Scientist: The target is a DUF4365 domain-containing protein from Oxalobacteraceae: MHISNQKELFNVAYVHAMAAQAGLNHGSMTIDDDSLDLIIAGKGFGQNGGLRNPQMHLQLKCTSQDLISGEYIKFPLSMKNYDDLRATNVVAPCYLVVLVVPEDVKSWAHHDSHSMILNHCCYWVSLKGMPSSHNTGKIVVNVPLSQRLTPDAMYKLMTLASKSGVV

The starting antibody Fv, with heavy (HC) and light (LC) chains each numbered sequentially, is: VH: EVQLVESGGGLVQPGGSLRLSCAASGFDILEYGIHWVRQAPGKGLEWVASIYDLINKTSYADSVKGRFTISADTSKNTAYLQMNSLRAEDTAVYYCARELQLIVQQPRDDRALNYWGQGTLVTVSS VL: DIQMTQSPSSLSASVGDRVTITCRASQSISSYLAWYQQKPGKAPKLLIYSASTLQSGVPSRFSGSRSGTDFTLTISSLQPEDFATYYCQQSYSYPWTFGQGTKVEIK

The two are predicted to dock like this:
Amino acid sequence: MHISNQKELFNVAYVHAMAAQAGLNHGSMTIDDDSLDLIIAGKGFGQNGGLRNPQMHLQLKCTSQDLISGEYIKFPLSMKNYDDLRATNVVAPCYLVVLVVPEDVKSWAHHDSHSMILNHCCYWVSLKGMPSSHNTGKIVVNVPLSQRLTPDAMYKLMTLASKSGVV
Amino acid sequence: EVQLVESGGGLVQPGGSLRLSCAASGFDILEYGIHWVRQAPGKGLEWVASIYDLINKTSYADSVKGRFTISADTSKNTAYLQMNSLRAEDTAVYYCARELQLIVQQPRDDRALNYWGQGTLVTVSS
Amino acid sequence: DIQMTQSPSSLSASVGDRVTITCRASQSISSYLAWYQQKPGKAPKLLIYSASTLQSGVPSRFSGSRSGTDFTLTISSLQPEDFATYYCQQSYSYPWTFGQGTKVEIK
């Protein structure tokens, strides 16, 4: 299996674990969509008139490169993904998710007799409403290090998905 | 309509404590940065604290760090400022204010305070 | 901490005058600067954000500009309702800081 496919599988597993702890369901499109890798679904939301069963859509990226500069990961994103993620006329919120892993695959998961640690962290950002670009291949986007994709963060993002659908 | 209503101000002795409340309506405090800004009588504005509940981020002015705690209760749509070990120099009108830009929106270059409450007076006097 | 130095501390002007208030940052803050108006007994009101973007509902006689670390609020033709104190505020880094204020009095 190519390392890029291993990164994709590990990223999905990482995000599934976060969703499960947050009490959220997940799925994917039957037909592959270049700009949507994972659907996260909530149930039982809507106490303030929002959607009862909200969704959020994730584009998953995994990198072993050191792309951190200041308080951001400076992530090179394809123009197709950028244009899809910045769109405002969508049915569910869309987020870019970047998992940072060690360069050595053997260091991605660490086990001892009591626990497992997955290295390192997953981060999220919204590109909604960002301006168009004349770049032809890739654009560097800023992914804040303060925005870790934890179970708590996923639940809060799902709460927003519920409220943003109120008409 | 967007509204912020502060409450909980009053007279307190040095070393005492107060909790200020900022009740929000017309928007969800989970979506925006919420700030406390104070103004001593006859003086200028001083930023005190901020909370971005969505991303679990808080910040404090050096003058209040370790004594004040900002928090949010999204179920009540209310932010709080717990003020401990109060000093005479904390005497001020305390304003609650909301950022212009949504927390999720990028880039975050529109970092201004668009909606303000009426303020609540805190007097620290022996 | 980033210091915001505002000048003048006060000024007197007549209705119709062009008024200029300056705010200097102690380091580069890009365009992360806002201007507020405050009338006695009232909360501040946002006028300008991102150094030069006029807030919705603010009269077009107000404008903001940047030159390096120097920022300027201009009122092109002072009106009676513009009697107030004006503050600049940086949002580049925490702690956020305000200028000390400029009181504008009508002659």

Colleague: Every structure and binding outcome here comes from computation rather than measurement.

Scientist: The first step puts isoleucine in place of HC Val104, which rests against target Trp124. What happens?

Colleague: Predicted affinity increases, and this becomes the current lead. Isoleucine still meets target Trp124, while HC Leu54 loses touch with target Leu157. The extra carbon may cover the aromatic ring better.

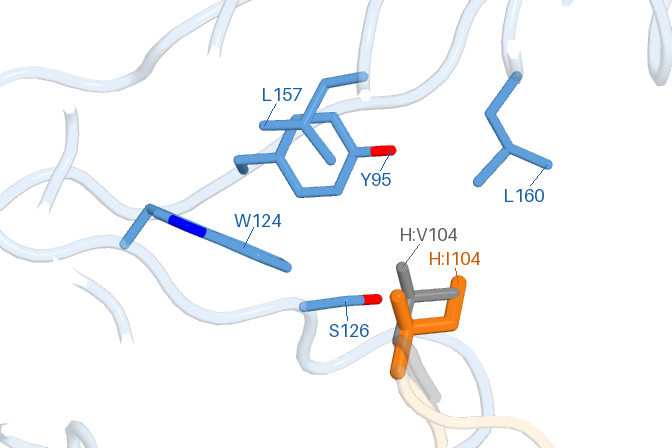
Isoleucine in place of HC Val104 near target Trp124 and Ser126, with the old side chain gray, the new one orange and target residues blue. Throughout, dashed lines are the polar contacts of just the one model drawn; a bond that most other predictions lack is treated as absent in the text.

Scientist: What about histidine in place of HC Gln105, methionine in place of HC Gln106 and alanine in place of HC Pro107? The first has no stable partner, the second lies against target Val125, and the proline grazes target Met130.

Colleague: That is a large predicted loss, so the current lead stands. The antibody cannot be placed reliably, leaving no contacts to explain why.

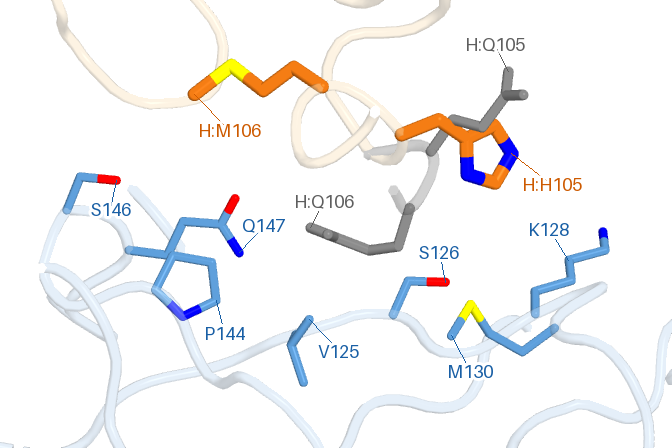
Histidine and methionine in place of HC Gln105 and Gln106, overlaid on the earlier pose near target Val125, Ser126 and Met130.

Scientist: And just histidine in place of HC Gln105 and methionine in place of HC Gln106, keeping the proline?

Colleague: Predicted affinity again decreases sharply, with no dependable binding arrangement. This pair is harmful in the current lead even without the alanine.

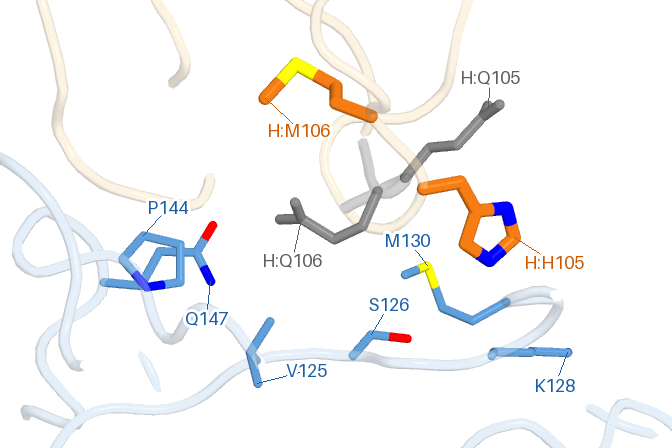
Histidine and methionine in place of HC Gln105 and Gln106, near target Val125, Met130 and Gln147.

Scientist: Suppose the only change is histidine in place of HC Gln105, the glutamine without a partner.

Colleague: It gives a predicted loss, though a smaller one, and is dropped. The placement remains uncertain. Since the glutamine has no lasting contact to lose, the effect may involve the loop's shape.

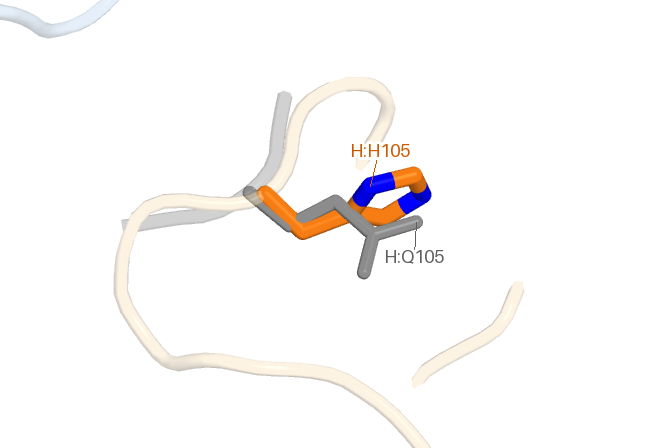
Histidine in place of HC Gln105, with no target residue near enough to be drawn.

Scientist: Next come glutamine in place of HC Leu30, alanine in place of HC Pro107 and methionine in place of HC Arg108. The leucine touches target Lys156, Thr159 and Leu160, the proline brushes target Met130, and the arginine hydrogen-bonds to target Gln147.

Colleague: The predicted loss is large, and none is kept. No trustworthy complex emerges. Making a nonpolar contact polar could hurt, as could removing a hydrogen-bond donor, but this step cannot separate the changes.

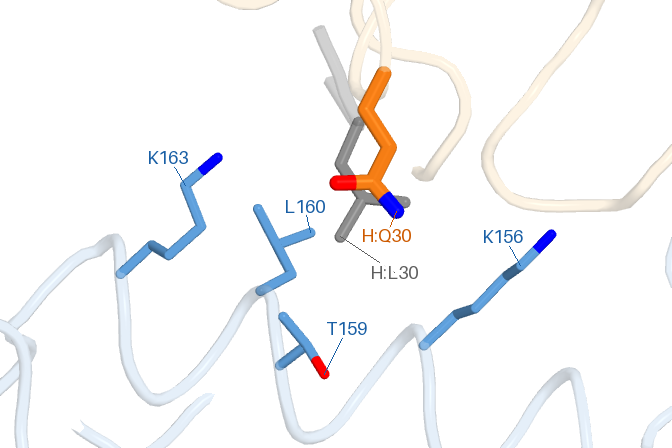
Glutamine in place of HC Leu30, beside target Lys156, Thr159, Leu160 and Lys163.

Scientist: Now take glycine in place of HC Ile104, with histidine in place of HC Gln105 and methionine in place of HC Gln106. The old contacts there are with target Trp124 and Val125.

Colleague: This is a predicted gain, and all three enter the current lead. The antibody shifts on the target. HC Gly104 and Met106 form backbone-to-backbone hydrogen bonds with target Ser126, and HC His105 leans on that serine. The glycine's backbone also bonds to target Gln147, while the methionine settles among target Leu127, Met130, Val141 and Asn142. HC Pro107 now meets target Tyr72 and Pro144, and HC Leu54 regains target Leu157.

The same histidine and methionine give a large predicted loss beside isoleucine, so glycine makes the difference in this setting. Its small size and flexibility probably let the backbones pair and the methionine reach a largely nonpolar patch.

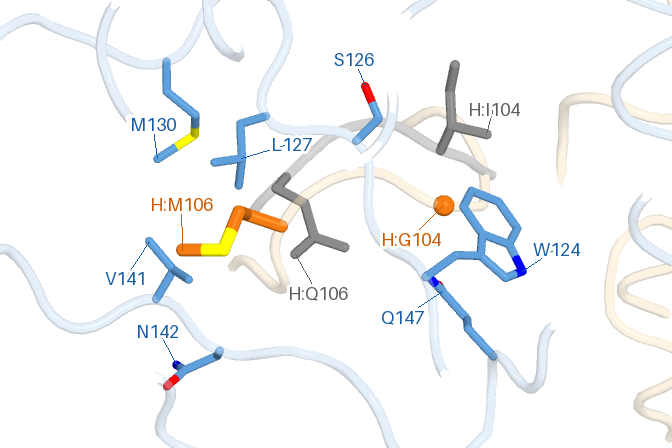
Glycine and methionine in place of HC Ile104 and Gln106, near target Trp124, Ser126, Leu127, Met130 and Val141.

Scientist: How does valine in place of HC Leu54 fare? The leucine nestles against target Trp124, Lys156, Leu157 and Leu160.

Colleague: Predicted affinity decreases steeply, so leucine stays. The bound position is unresolved, but valine is shorter and branches nearer the backbone, so it may fail to span this hydrophobic surface.

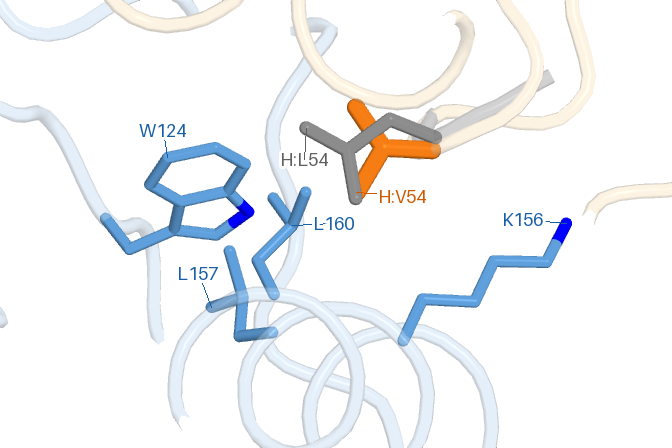
Valine in place of HC Leu54, among target Trp124, Lys156, Leu157 and Leu160.

Scientist: Consider serine in place of HC Asp28, which forms a salt bridge with target Lys163, and proline in place of HC His105, which touches target Ser126.

Colleague: Together they bring a large predicted loss and are discarded. There is no reliable complex to inspect. Serine lacks the negative charge, and proline may distort the backbone that pairs with target Ser126; either could be responsible.

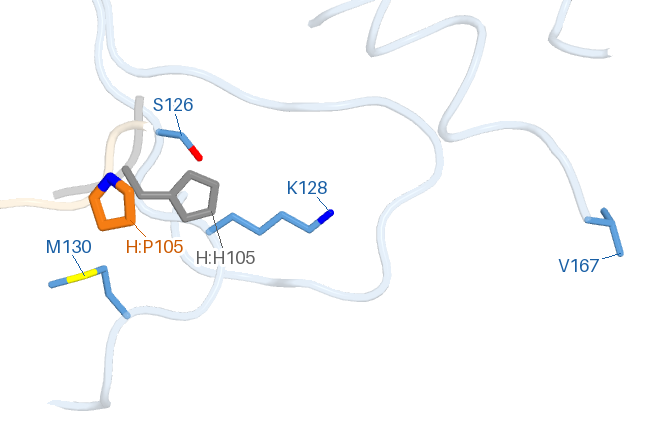
Proline in place of HC His105, near target Ser126, Lys128 and Met130.

Scientist: What does alanine in place of HC Pro107 do alone? The proline sits against target Tyr72 and Pro144.

Colleague: Predicted affinity decreases, and the current lead is unchanged. Alanine only skims target Met130, while HC His105 trades its contact with target Ser126 for a hydrogen bond to the backbone of target Lys128. Losing the ring's contacts or stiffness plausibly costs this version of the loop.

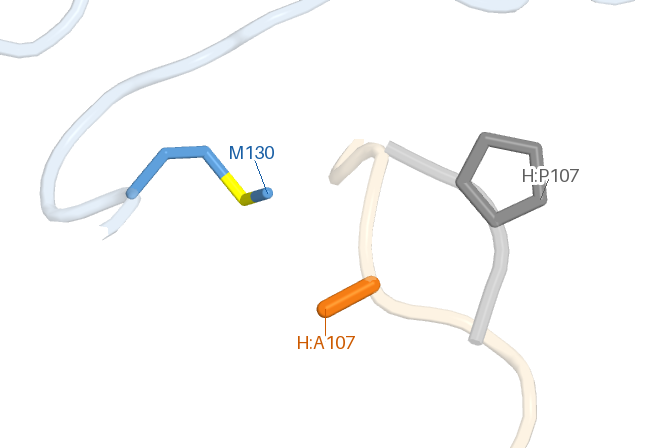
Alanine in place of HC Pro107 near target Met130, with the old binder overlaid on the new pose.

Scientist: And tyrosine in place of HC Gly104, whose backbone bonds to target Ser126 and Gln147?

Colleague: A large predicted loss follows, so glycine remains. Tyrosine presses against target Trp124 and Ser126, but the glycine's hydrogen bonds disappear. HC His105 leaves target Ser126, and HC Met106 loses target Leu127 and Val141 while gaining target Tyr72. Although isoleucine suits the original loop, bulk here seems to obstruct the close approach that the revised loop needs.

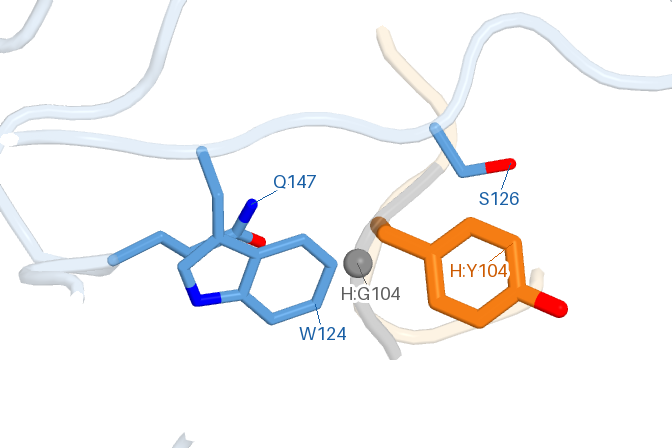
Tyrosine in place of HC Gly104, beside target Trp124, Ser126 and Gln147.

Scientist: This step has glutamate in place of HC Asp53, glutamate in place of HC Asp110 and aspartate in place of HC Asn114. Only the first consistently engages the target, through a salt bridge and a backbone hydrogen bond to its Lys156.

Colleague: Predicted affinity increases, and all three carry forward. HC Glu53 keeps both interactions, and the other two still lack stable partners, so the contacts don't explain the gain. Longer reach or added negative charge might contribute.

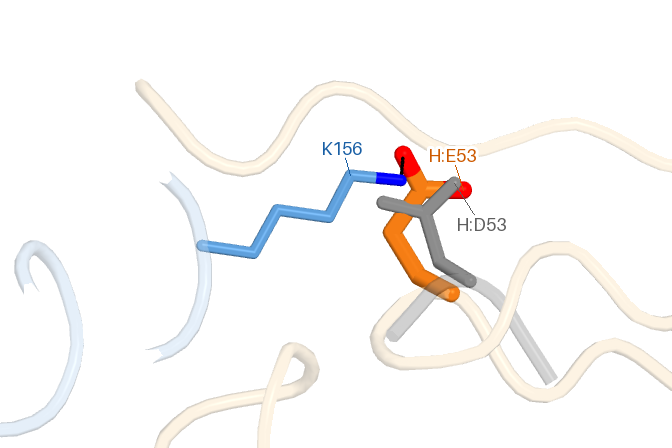
Glutamate in place of HC Asp53, next to target Lys156.

Scientist: What about asparagine in place of HC Glu99, which has no regular target contact, plus alanine in place of HC Pro107, which rests on target Tyr72?

Colleague: The pair yields a predicted gain and joins the current lead. Alanine fits against target Gly129 and Met130, HC His105 adds a hydrogen bond to target Ser126, and HC Glu53 now also lies along target Lys156. HC Asn99 has no lasting partner. Alanine alone is a predicted loss in the earlier setting, so its effect seems to depend on the asparagine, the previous step's changes, or both.

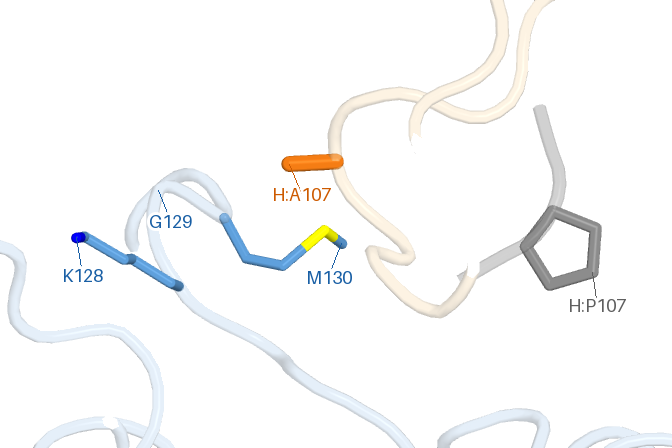
Alanine in place of HC Pro107 near target Lys128, Gly129 and Met130, with the old binder overlaid on the new pose.

Scientist: Take asparagine in place of HC Leu30, lysine in place of HC Ala107 and isoleucine in place of HC Asp109. The leucine covers target Lys156, Thr159 and Leu160, the alanine meets target Gly129 and Met130, and the aspartate just reaches target Tyr72.

Colleague: Predicted affinity decreases greatly, and the current lead holds. Without a credible placement, the cause is unclear. Asparagine may suit the leucine's site poorly, or lysine may be crowded or repelled near target Lys128.

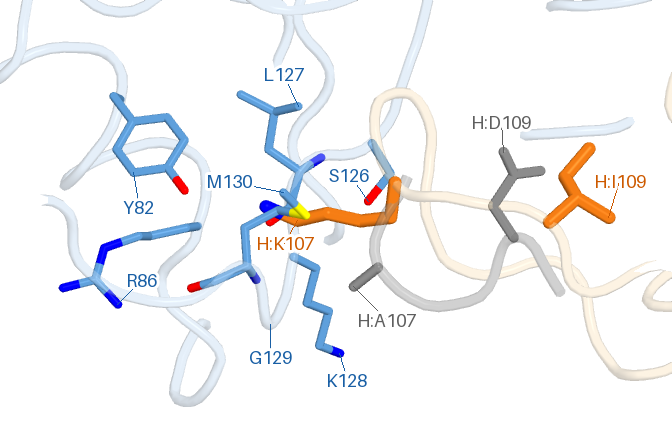
Lysine and isoleucine in place of HC Ala107 and Asp109, overlaid on the earlier pose near target Lys128, Gly129 and Met130.

Scientist: How about glutamate in place of HC Leu54, leucine in place of HC Ile55 and asparagine in place of HC Ala107? The old residues contact, respectively, the target's patch around Trp124 and Leu160, its Gln147, and its Gly129 and Met130.

Colleague: These are set aside with a large predicted loss and no convincing bound structure. A charge on the hydrophobic patch is a likely contributor, given that position's sensitivity to valine, though the other changes may matter too.

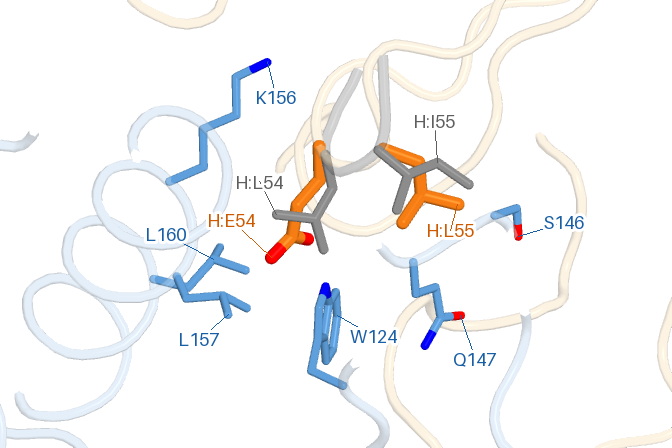
Glutamate and leucine in place of HC Leu54 and Ile55, overlaid on the earlier pose near target Trp124, Gln147, Leu157 and Leu160.

Scientist: And glycine in place of HC Glu53, the partner of target Lys156, with methionine in place of HC Ile55, which touches target Gln147?

Colleague: Predicted affinity decreases markedly, and neither is kept. The antibody's position is uncertain. Glycine cannot make the salt bridge and may loosen the loop, but methionine's share is unknown.

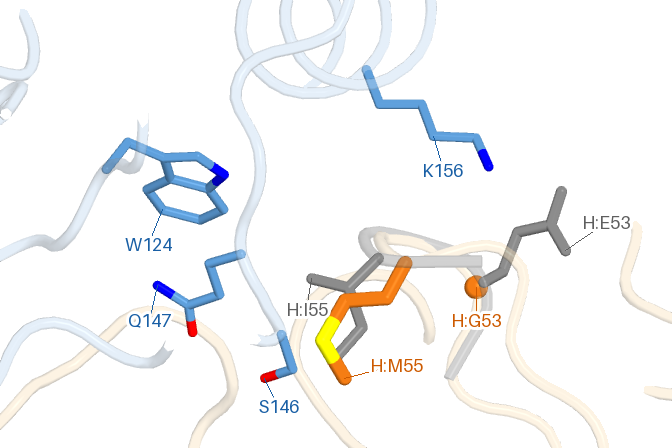
Glycine and methionine in place of HC Glu53 and Ile55, near target Trp124, Gln147 and Lys156.

Scientist: Which design is best overall?

Colleague: The current lead, a large predicted gain over the start, with a confidently modelled interface. It carries HC Glu53, Asn99, Gly104, His105, Met106, Ala107, Glu110 and Asp114, with LC unchanged: VH: EVQLVESGGGLVQPGGSLRLSCAASGFDILEYGIHWVRQAPGKGLEWVASIYELINKTSYADSVKGRFTISADTSKNTAYLQMNSLRAEDTAVYYCARNLQLIGHMARDERALDYWGQGTLVTVSS VL: DIQMTQSPSSLSASVGDRVTITCRASQSISSYLAWYQQKPGKAPKLLIYSASTLQSGVPSRFSGSRSGTDFTLTISSLQPEDFATYYCQQSYSYPWTFGQGTKVEIK

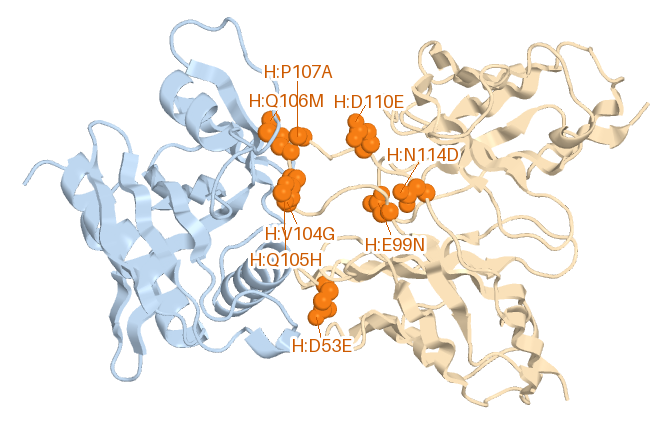
The whole final complex, with the target pale blue, the binder pale orange and side chains that differ from the start as orange spheres.

Scientist: What does this target want from a binder?

Colleague: The predictions favor two areas of contact, both through HC. On the target's helical surface, they favor leucines at HC 30 and 54 around target Leu160, flanked by acids at HC 28 and 53 for target Lys163 and Lys156. HC Asn56 adds hydrogen bonds to target Asp152 and Lys156.

Around target Ser126, they favor backbone pairing, with glycine at HC 104, histidine at HC 105, and methionine at HC 106 reaching target Leu127, Met130 and Val141. Those three are favored as a set, and a small alanine at HC 107 only alongside the later changes.

They disfavor shortening HC Leu54 or adding bulk at HC 104 in the revised loop. Less certainly, because those changes come in groups, they also argue against making either leucine polar or removing the acids that face the target's lysines.